The target is a tail protein from Alphaproteobacteria, possibly a single domain of it.

Target sequence: MITPGRLDLTVQRWSPFDYTIQLPVGIDFTGATAAMQARLYRDAPGEPILSLVNASSAGQGLSFTTETTDDIATSFLRIRINETTAEAILLNAGKAGADVVLAYDIHITGGGFAKTRWYEGALIVRAGATQ

Starting nanobody, numbered sequentially along the chain: QVQLQESGGGSVQAGGSLKLSCAASGRTLSDYFIGWFRQAPGQDREFVATILEDGSTVYADSVKGRFTISRDNAKNTGYLQMNSLKPEDTAVYYCAASPPFYTSSGKALVYWGQGTQVTVSS

Structure prediction before any mutation:
Amino acid sequence: MITPGRLDLTVQRWSPFDYTIQLPVGIDFTGATAAMQARLYRDAPGEPILSLVNASSAGQGLSFTTETTDDIATSFLRIRINETTAEAILLNAGKAGADVVLAYDIHITGGGFAKTRWYEGALIVRAGATQ
Amino acid sequence: QVQLQESGGGSVQAGGSLKLSCAASGRTLSDYFIGWFRQAPGQDREFVATILEDGSTVYADSVKGRFTISRDNAKNTGYLQMNSLKPEDTAVYYCAASPPFYTSSGKALVYWGQGTQVTVSS
């Protein structure tokens, strides 16, 4: 089965986060579903600190796009986090002024795969000065 | 820069087997997806199989159970073992390599080989 790719993500407070991952060439993830959650530690109980699901490309969440070149499909997973969401994380999870480090992963269903953990790592929410 | 060279193509009777190789130079591909695609005359290039950096594999339905993709990271080489070949498998076979990394442009980064001909006679 797939071993999740290690990917540490950094979210700057007071700025929106926008990050795009290239998925394997030739596998079409159009219409795939995805979920990303971040928690204080793996399997921490209760509500996740951050929870993203599919959204339109203009909204906060996870979205898939597919480029076709020479009739070969390549899909991309876009991760968007609004600045207000990142602000709430710092207020709820860490010391004032300190960075917050969370454990996260991303599950994807699609492209011919059942629900699978594709990525995992640290989600680092960095404090800032300019608001 | 990555350069890919396919080898192992040729002519075979239906039911036969061939093994294609894709040797990479210029960059180590251990973190890359490696894929095989094919194009028959007058048709669009189509997906055959891909192997992910962790060794997981995905196959087109038309080749499942007959083709096996593999990789040898020490030799920087991908392979496609093709068994139970049919005349419909006749095509130029292309190797491709791409990284699973971030791209802000949304434009795919893919390196292609030159292709190797596979001909399956009835």
């Amino acid at each position: 089965m797939i071993t999740p790719g290690r990917l540490d993500l950094t979210v700057q407070r007071w700025s929106p986060f926008d990050y795009t991952i290239q998925l394997p060439v030739g596998i079409d993830f159009t219409g795939a579903t995805a979920a990303m959650q971040a928690r204080l530690y793996r399997d921490a109980p209760g509500e996740p600190i951050l929870s993203l699901v599919n959204a339109s490309s203009a909204g906060q969440g996870l979205s898939f796009t597919t480029e076709t070149t020479d009739d070969i499909a390549t899909s991309f997973l876009r991760i968007r986090i609004n600045e207000t969401t990142a602000e709430a994380i710092l207020l709820n999870a860490g010391k004032a002024g300190a960075d917050v480090v969370l454990a996260y992963d991303i599950h994807i269903t699609g492209g011919g795969f059942a629900k699978t953990r594709w990525y995992e790592g640290a989600l680092i929410v960095r404090a800032g000065a300019t608001q | 820069q990555v350069q890919l060279q396919e080898s192992g193509g040729g002519s075979v009777q239906a039911g036969g087997s061939l093994k294609l190789s894709c040797a990479a130079s210029g960059r180590t591909l251990s973190d890359y997806f490696i894929g095989w695609f094919r194009q028959a005359p007058g048709q669009d290039r189509e997906f055959v199989a891909t192997i992910l950096e962790d060794g997981s594999t995905v196959y087109a339905d038309s080749v499942k159970g007959r083709f096996t993709i593999s990789r040898d990271n020490a030799k920087n080489t991908g392979y496609l073992q093709m068994n139970s070949l049919k005349p419909e498998d006749t095509a130029v076979y292309y190797c491709a390599a791409s990284p699973p990394f971030y791209t802000s442009s949304g434009k795919a980064l893919v390196y292609w080989g030159q292709g190797t001909q596979v001909t399956v006679s009835s």

All structures and binding effects described here are computed predictions, and none has been measured.

Q: What does the mutation F33Y, in the binder's CDR1, do to the starting design?

A: Predicted affinity stays about the same. Tyrosine keeps the aromatic ring and adds a hydroxyl, but neither version can be placed reliably on the target, so there are no contacts to compare. The starting design remains the best so far.

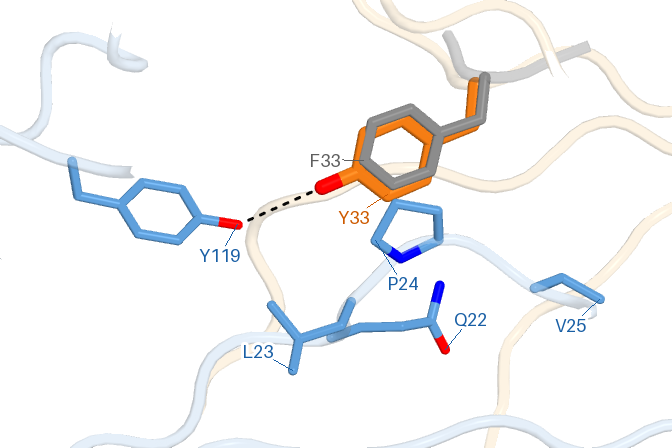
F33Y near target Q22, L23, P24 and Y119, with the old side chain in gray, the new one in orange and target residues in blue. Here and below, any dashes link polar atoms that lie close in one sampled model; the text goes by what most predictions agree on, which may be fewer bonds.

Q: How does F33M fare at the same position?

A: This candidate ranks lower than the start. Methionine replaces a rigid ring with a flexible chain. Since tyrosine is tolerated, the ring may matter, though the binding arrangement is too uncertain to confirm it.

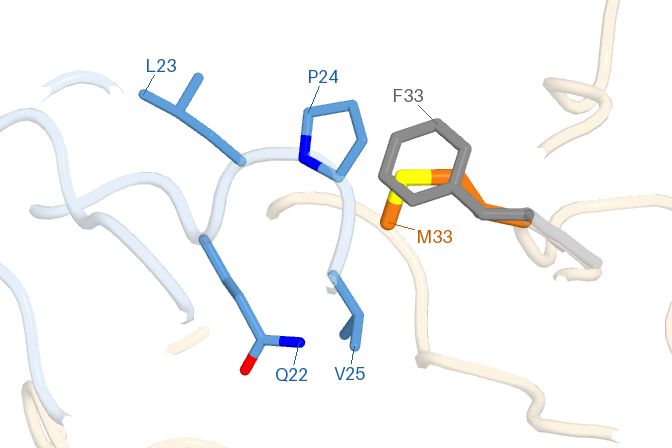
F33M with target Q22, L23, P24 and V25.

Q: What happens with S56I in CDR2?

A: The ranking is essentially unchanged, and serine stays. A small polar side chain becomes a branched hydrophobic one, and the model remains unsure where the binder sits.

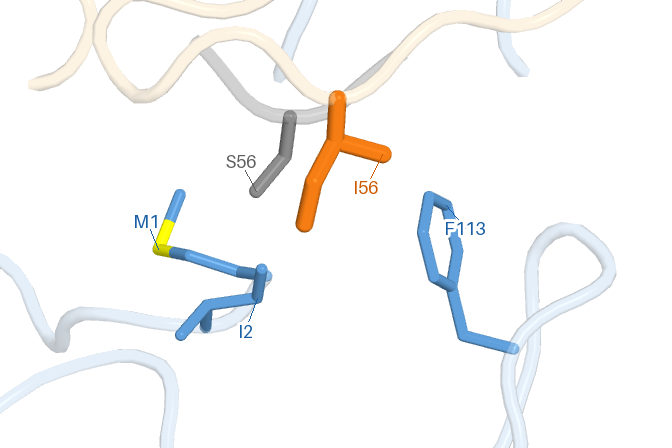
S56I beside target M1, I2 and F113.

Q: What is the effect of V110F in CDR3?

A: The modelled interaction gets weaker. Phenylalanine needs much more room than valine, which could be the cost, but neither complex is dependable enough to show crowding.

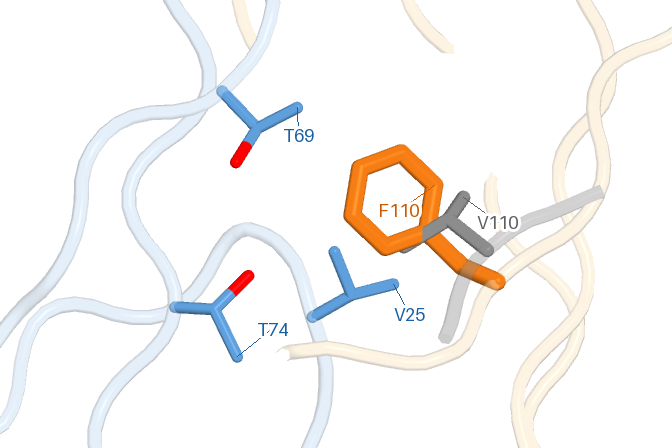
V110F with target V25, T69 and T74.

Q: How does S98E, also in CDR3, compare with the start?

A: It is a predicted loss. Glutamate adds length and a negative charge near the base of the loop. With the placement unresolved, no particular contact can be blamed.

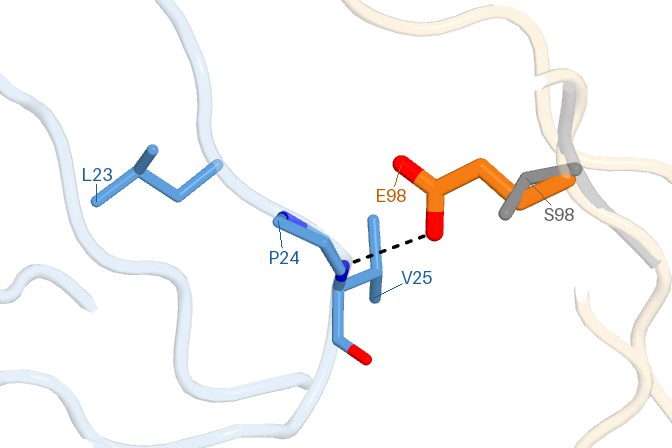
S98E near target L23, P24 and V25, with the old binder laid onto the new pose.

Q: What about S98T?

A: Predicted binding holds roughly level, and the mutation is not kept. Threonine retains the hydroxyl and adds only a methyl group, a conservative change that leaves the complex undefined.

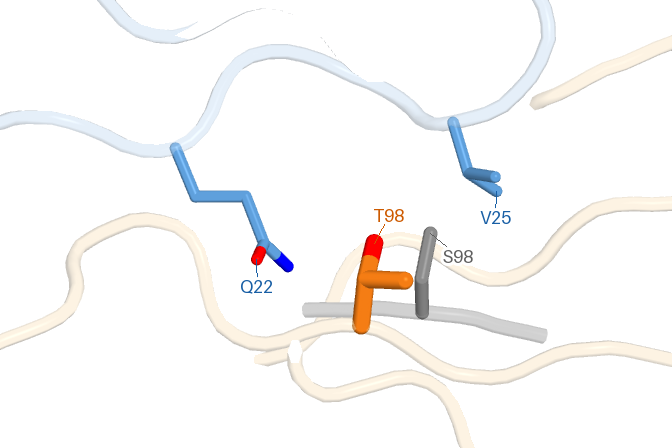
S98T beside target Q22 and V25.

Q: What does A108Y do in CDR3?

A: The candidate is less likely to bind, by the model. A large aromatic side chain takes the place of a methyl group, and there are no trustworthy contacts to explain the drop.

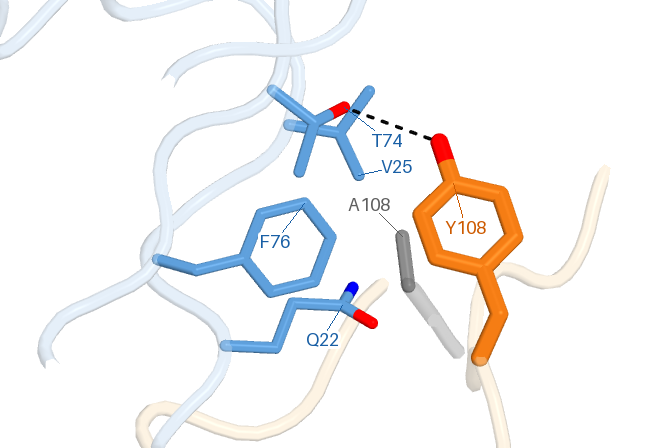
A108Y with target Q22, V25, T74 and F76, the old binder being laid onto the new pose.

Q: How does the design respond to F101R in CDR3?

A: It ranks about where it did. Exchanging a hydrophobic ring for a positive charge is a substantial chemical change, yet the binder still finds no convincing position on the target. F101 stays.

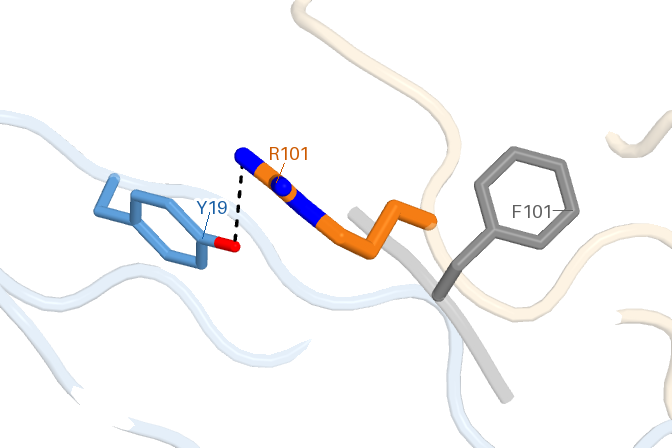
F101R next to target Y19.

Q: What does S98Y bring?

A: Predicted affinity decreases. Tyrosine carries a hydroxyl, as serine and threonine do, but on a far larger frame. That bulk may be awkward here, although the structure is too doubtful to tell.

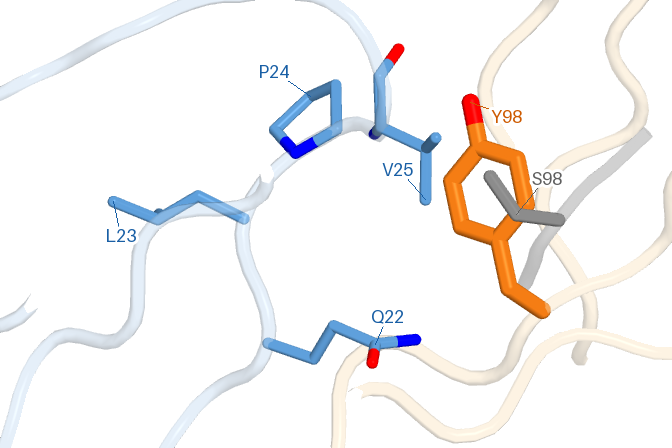
S98Y with target Q22, L23, P24 and V25.

Q: What follows from P99Y, one residue along?

A: The candidate ranks lower, so the start is still the best design so far. Proline restricts the backbone, and replacing it might loosen CDR3. No reliable complex is available to support that inference.

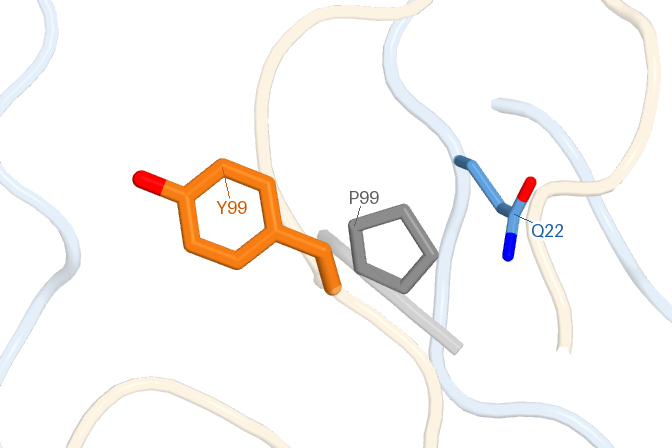
P99Y beside target Q22.

Q: What is the result of E53H in CDR2?

A: The modelled interaction gets stronger, and this becomes the best design so far. A negatively charged side chain gives way to a mostly neutral ring, and the binder now has a credible placement. Its H53 only grazes target G5, in the loop at the target's N-terminus. So light a contact does not explain the gain by itself.

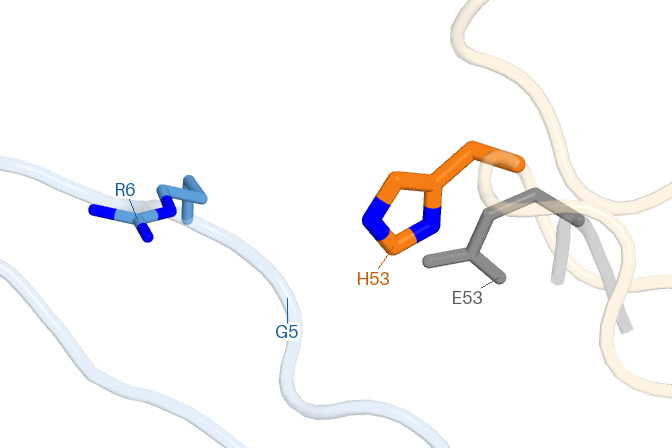
E53H with target G5 and R6.

Q: With H53 in place, how does V110W fare?

A: It is a predicted loss. The binder's V110 rests against target V25, a pairing of small hydrophobic side chains. With tryptophan, the model can no longer place the binder with confidence. Together with V110F, this suggests that a large ring fits poorly here.

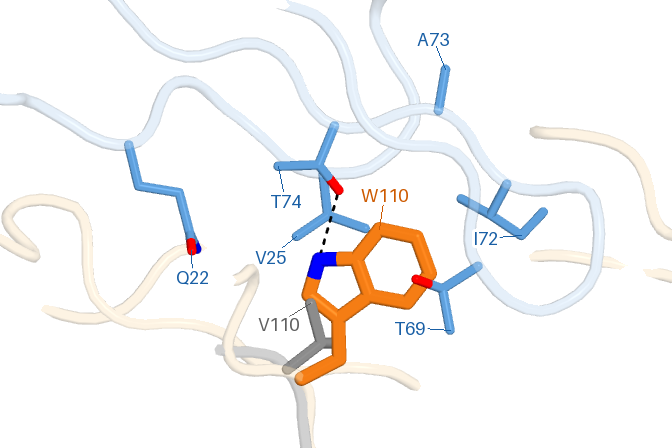
V110W among target Q22, V25, T69, I72 and T74.

Q: What does S56A do to the best design so far?

A: Predicted affinity hardly moves. The binder's S56 hydrogen-bonds to the backbone of target T3, whereas alanine has no hydroxyl and leans on target I2 instead. Binder L52 also gains contact with target W118. The added hydrophobic packing may offset the lost bond, and serine is retained.

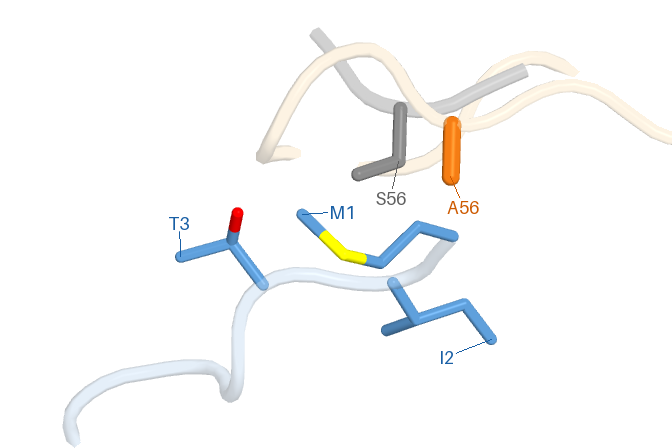
S56A near target M1, I2 and T3.

Q: How does S98H compare?

A: It ranks about the same and is not carried forward. The binder's S98 only brushes target Q22 and V25. Histidine packs against both and against target P24, and hydrogen-bonds to Q22 and the V25 backbone. Elsewhere, binder L52 meets target W118, and binder H53 bonds to the backbone of target T3 and G5.

However, the backbone of binder A108 loses its hydrogen bond to target E67. That loss may cancel the additions; a longer list of contacts need not mean higher predicted affinity.

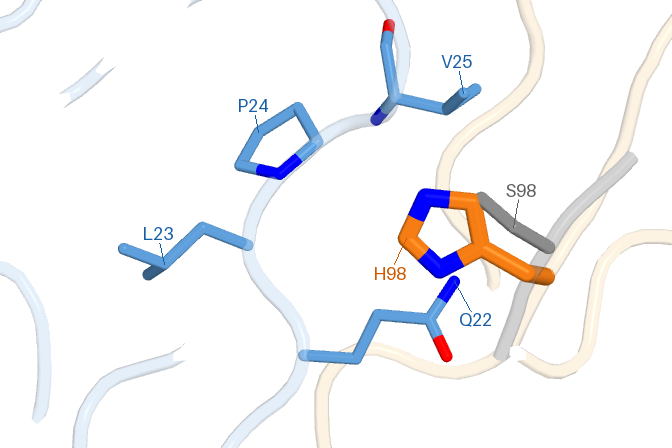
S98H with target Q22, L23, P24 and V25.

Q: What happens with D54S in CDR2?

A: Predicted affinity increases, making E53H+D54S the best design so far. The binder's D54 simply lies against target T3. Serine keeps that contact and adds a hydrogen bond to the T3 backbone. Around it, binder S56 gains a further bond to T3, binder H53 settles against target G5, and binder L52 reaches target W118.

A small, uncharged hydroxyl side chain plausibly lets CDR2 sit closer to the target's N-terminal loop than aspartate does.

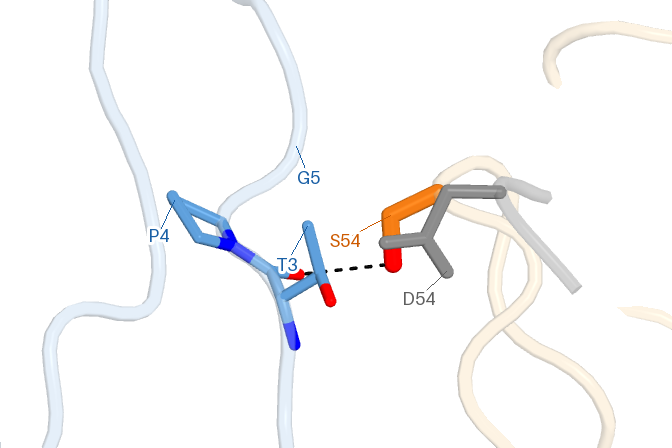
D54S beside target T3, P4 and G5.

Q: On this background, what is the effect of S56L?

A: The candidate is less likely to bind, by the model. The binder's S56 touches target I2 and hydrogen-bonds to both the backbone and side chain of target T3. Leucine packs against target I2 and F113 but cannot make those bonds, and binder S54 loses its bond to the T3 backbone too.

In CDR3, the backbone of binder P100 trades its bond to the target Q22 backbone for one to target Y119, while binder F101 meets target L7. The new contacts apparently do not repay the disruption. Since isoleucine and alanine were neutral on earlier backgrounds, the hydroxyl at 56 may matter most once S54 is present.

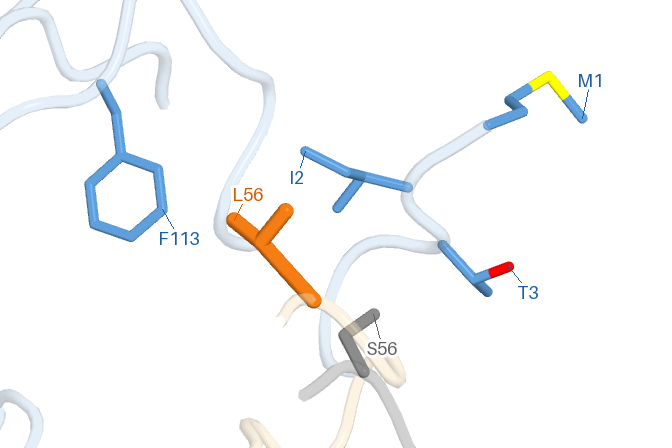
S56L with target M1, I2, T3 and F113.

Q: What does the reversal H53E do, with S54 present?

A: There is no clear change in predicted binding, so H53 stays. The histidine lies against target G5, while glutamate only skims it, and binder T103 picks up contact with target Y19. The earlier advantage of histidine thus seems to depend on context: S54 may now hold CDR2 well enough for either residue to serve.

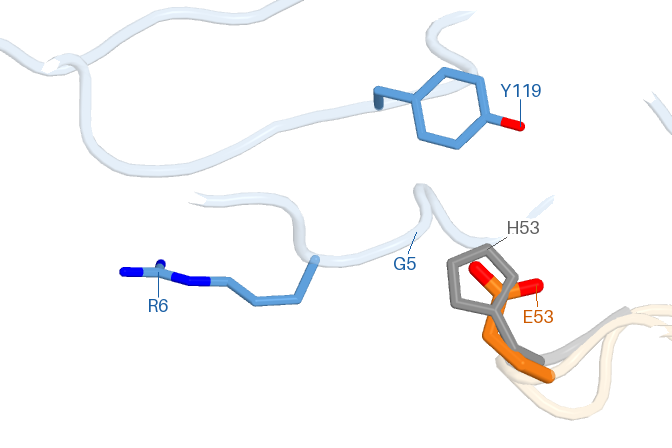
H53E near target G5, R6 and Y119.

Q: What does F33Y do when added to E53H+D54S?

A: It gives a large predicted gain and is kept. The binder's F33 lies against target L23 and P24. Tyrosine preserves that packing, and its hydroxyl hydrogen-bonds to the backbone of target Q22 and to target Y119. Binder H53 also gains a bond to the backbone of target R6.

The site appears to suit a ring with a polar tip, which can bridge neighbouring target strands. The same mutation made no difference in the starting design, perhaps because the hydroxyl helps only when the rest of the binder holds it near its partners.

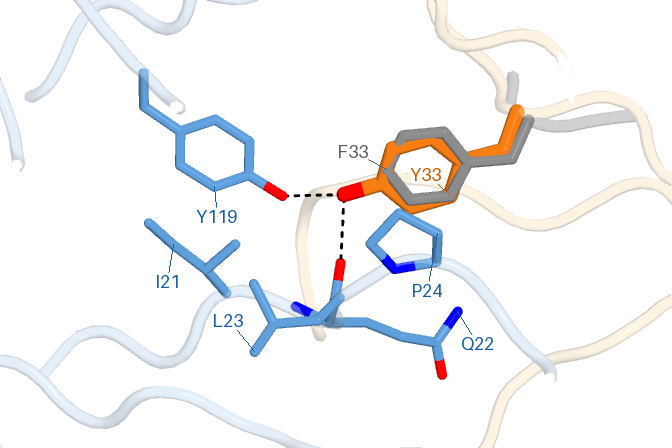
F33Y among target I21, Q22, L23, P24 and Y119.

The best design overall is F33Y+E53H+D54S, which ranks far higher than the start and has a confidently predicted interface.

Its sequence is: QVQLQESGGGSVQAGGSLKLSCAASGRTLSDYYIGWFRQAPGQDREFVATILHSGSTVYADSVKGRFTISRDNAKNTGYLQMNSLKPEDTAVYYCAASPPFYTSSGKALVYWGQGTQVTVSS

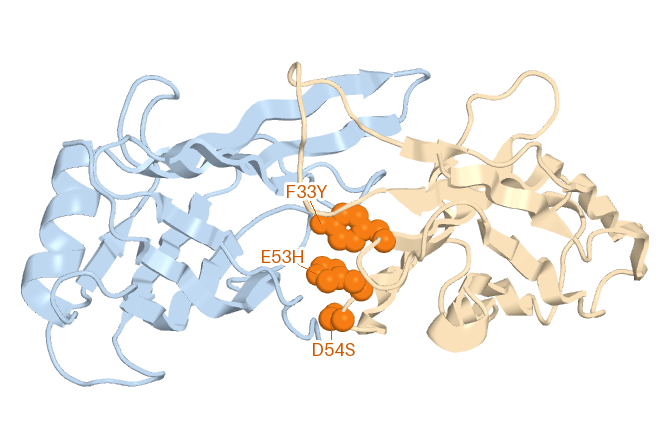
The whole final complex, with the target in pale blue, the binder in pale orange and the side chains that differ from the start as orange spheres.

For this target, the predictions favor tyrosine at binder position 33, covering target L23 and P24 and bonding to target Q22 and Y119. They also favor small hydroxyl side chains at binder positions 54 and 56, where serines hold target T3. Histidine at binder position 53 fits beside target G5 and R6, though glutamate does about as well in the one comparison made with S54 present.

CDR3 contributes largely through its backbone: binder P99, P100 and L109 bond to target Q22, binder Y102 to target T20, and binder A108 to target E67. A compact hydrophobic residue at binder position 110 suits target V25. Further packing comes from binder L52 on target P24 and W118, binder V58 on target I27 and F113, and framework F37, R45 and F47 around target V25, G26 and I72. These packing positions are untested, as is binder D44, whose negative charge lies close to that of target D71.

The predictions disfavor large rings at binder position 110 and leucine at 56 alongside S54. Methionine at 33, glutamate or tyrosine at 98, and tyrosine at 99 or 108 also rank lower, although they are tried only before the binder has a reliable placement. Overall, the model favors keeping CDR3 as it is and adding well-placed hydroxyl groups in CDR1 and CDR2 over adding bulk.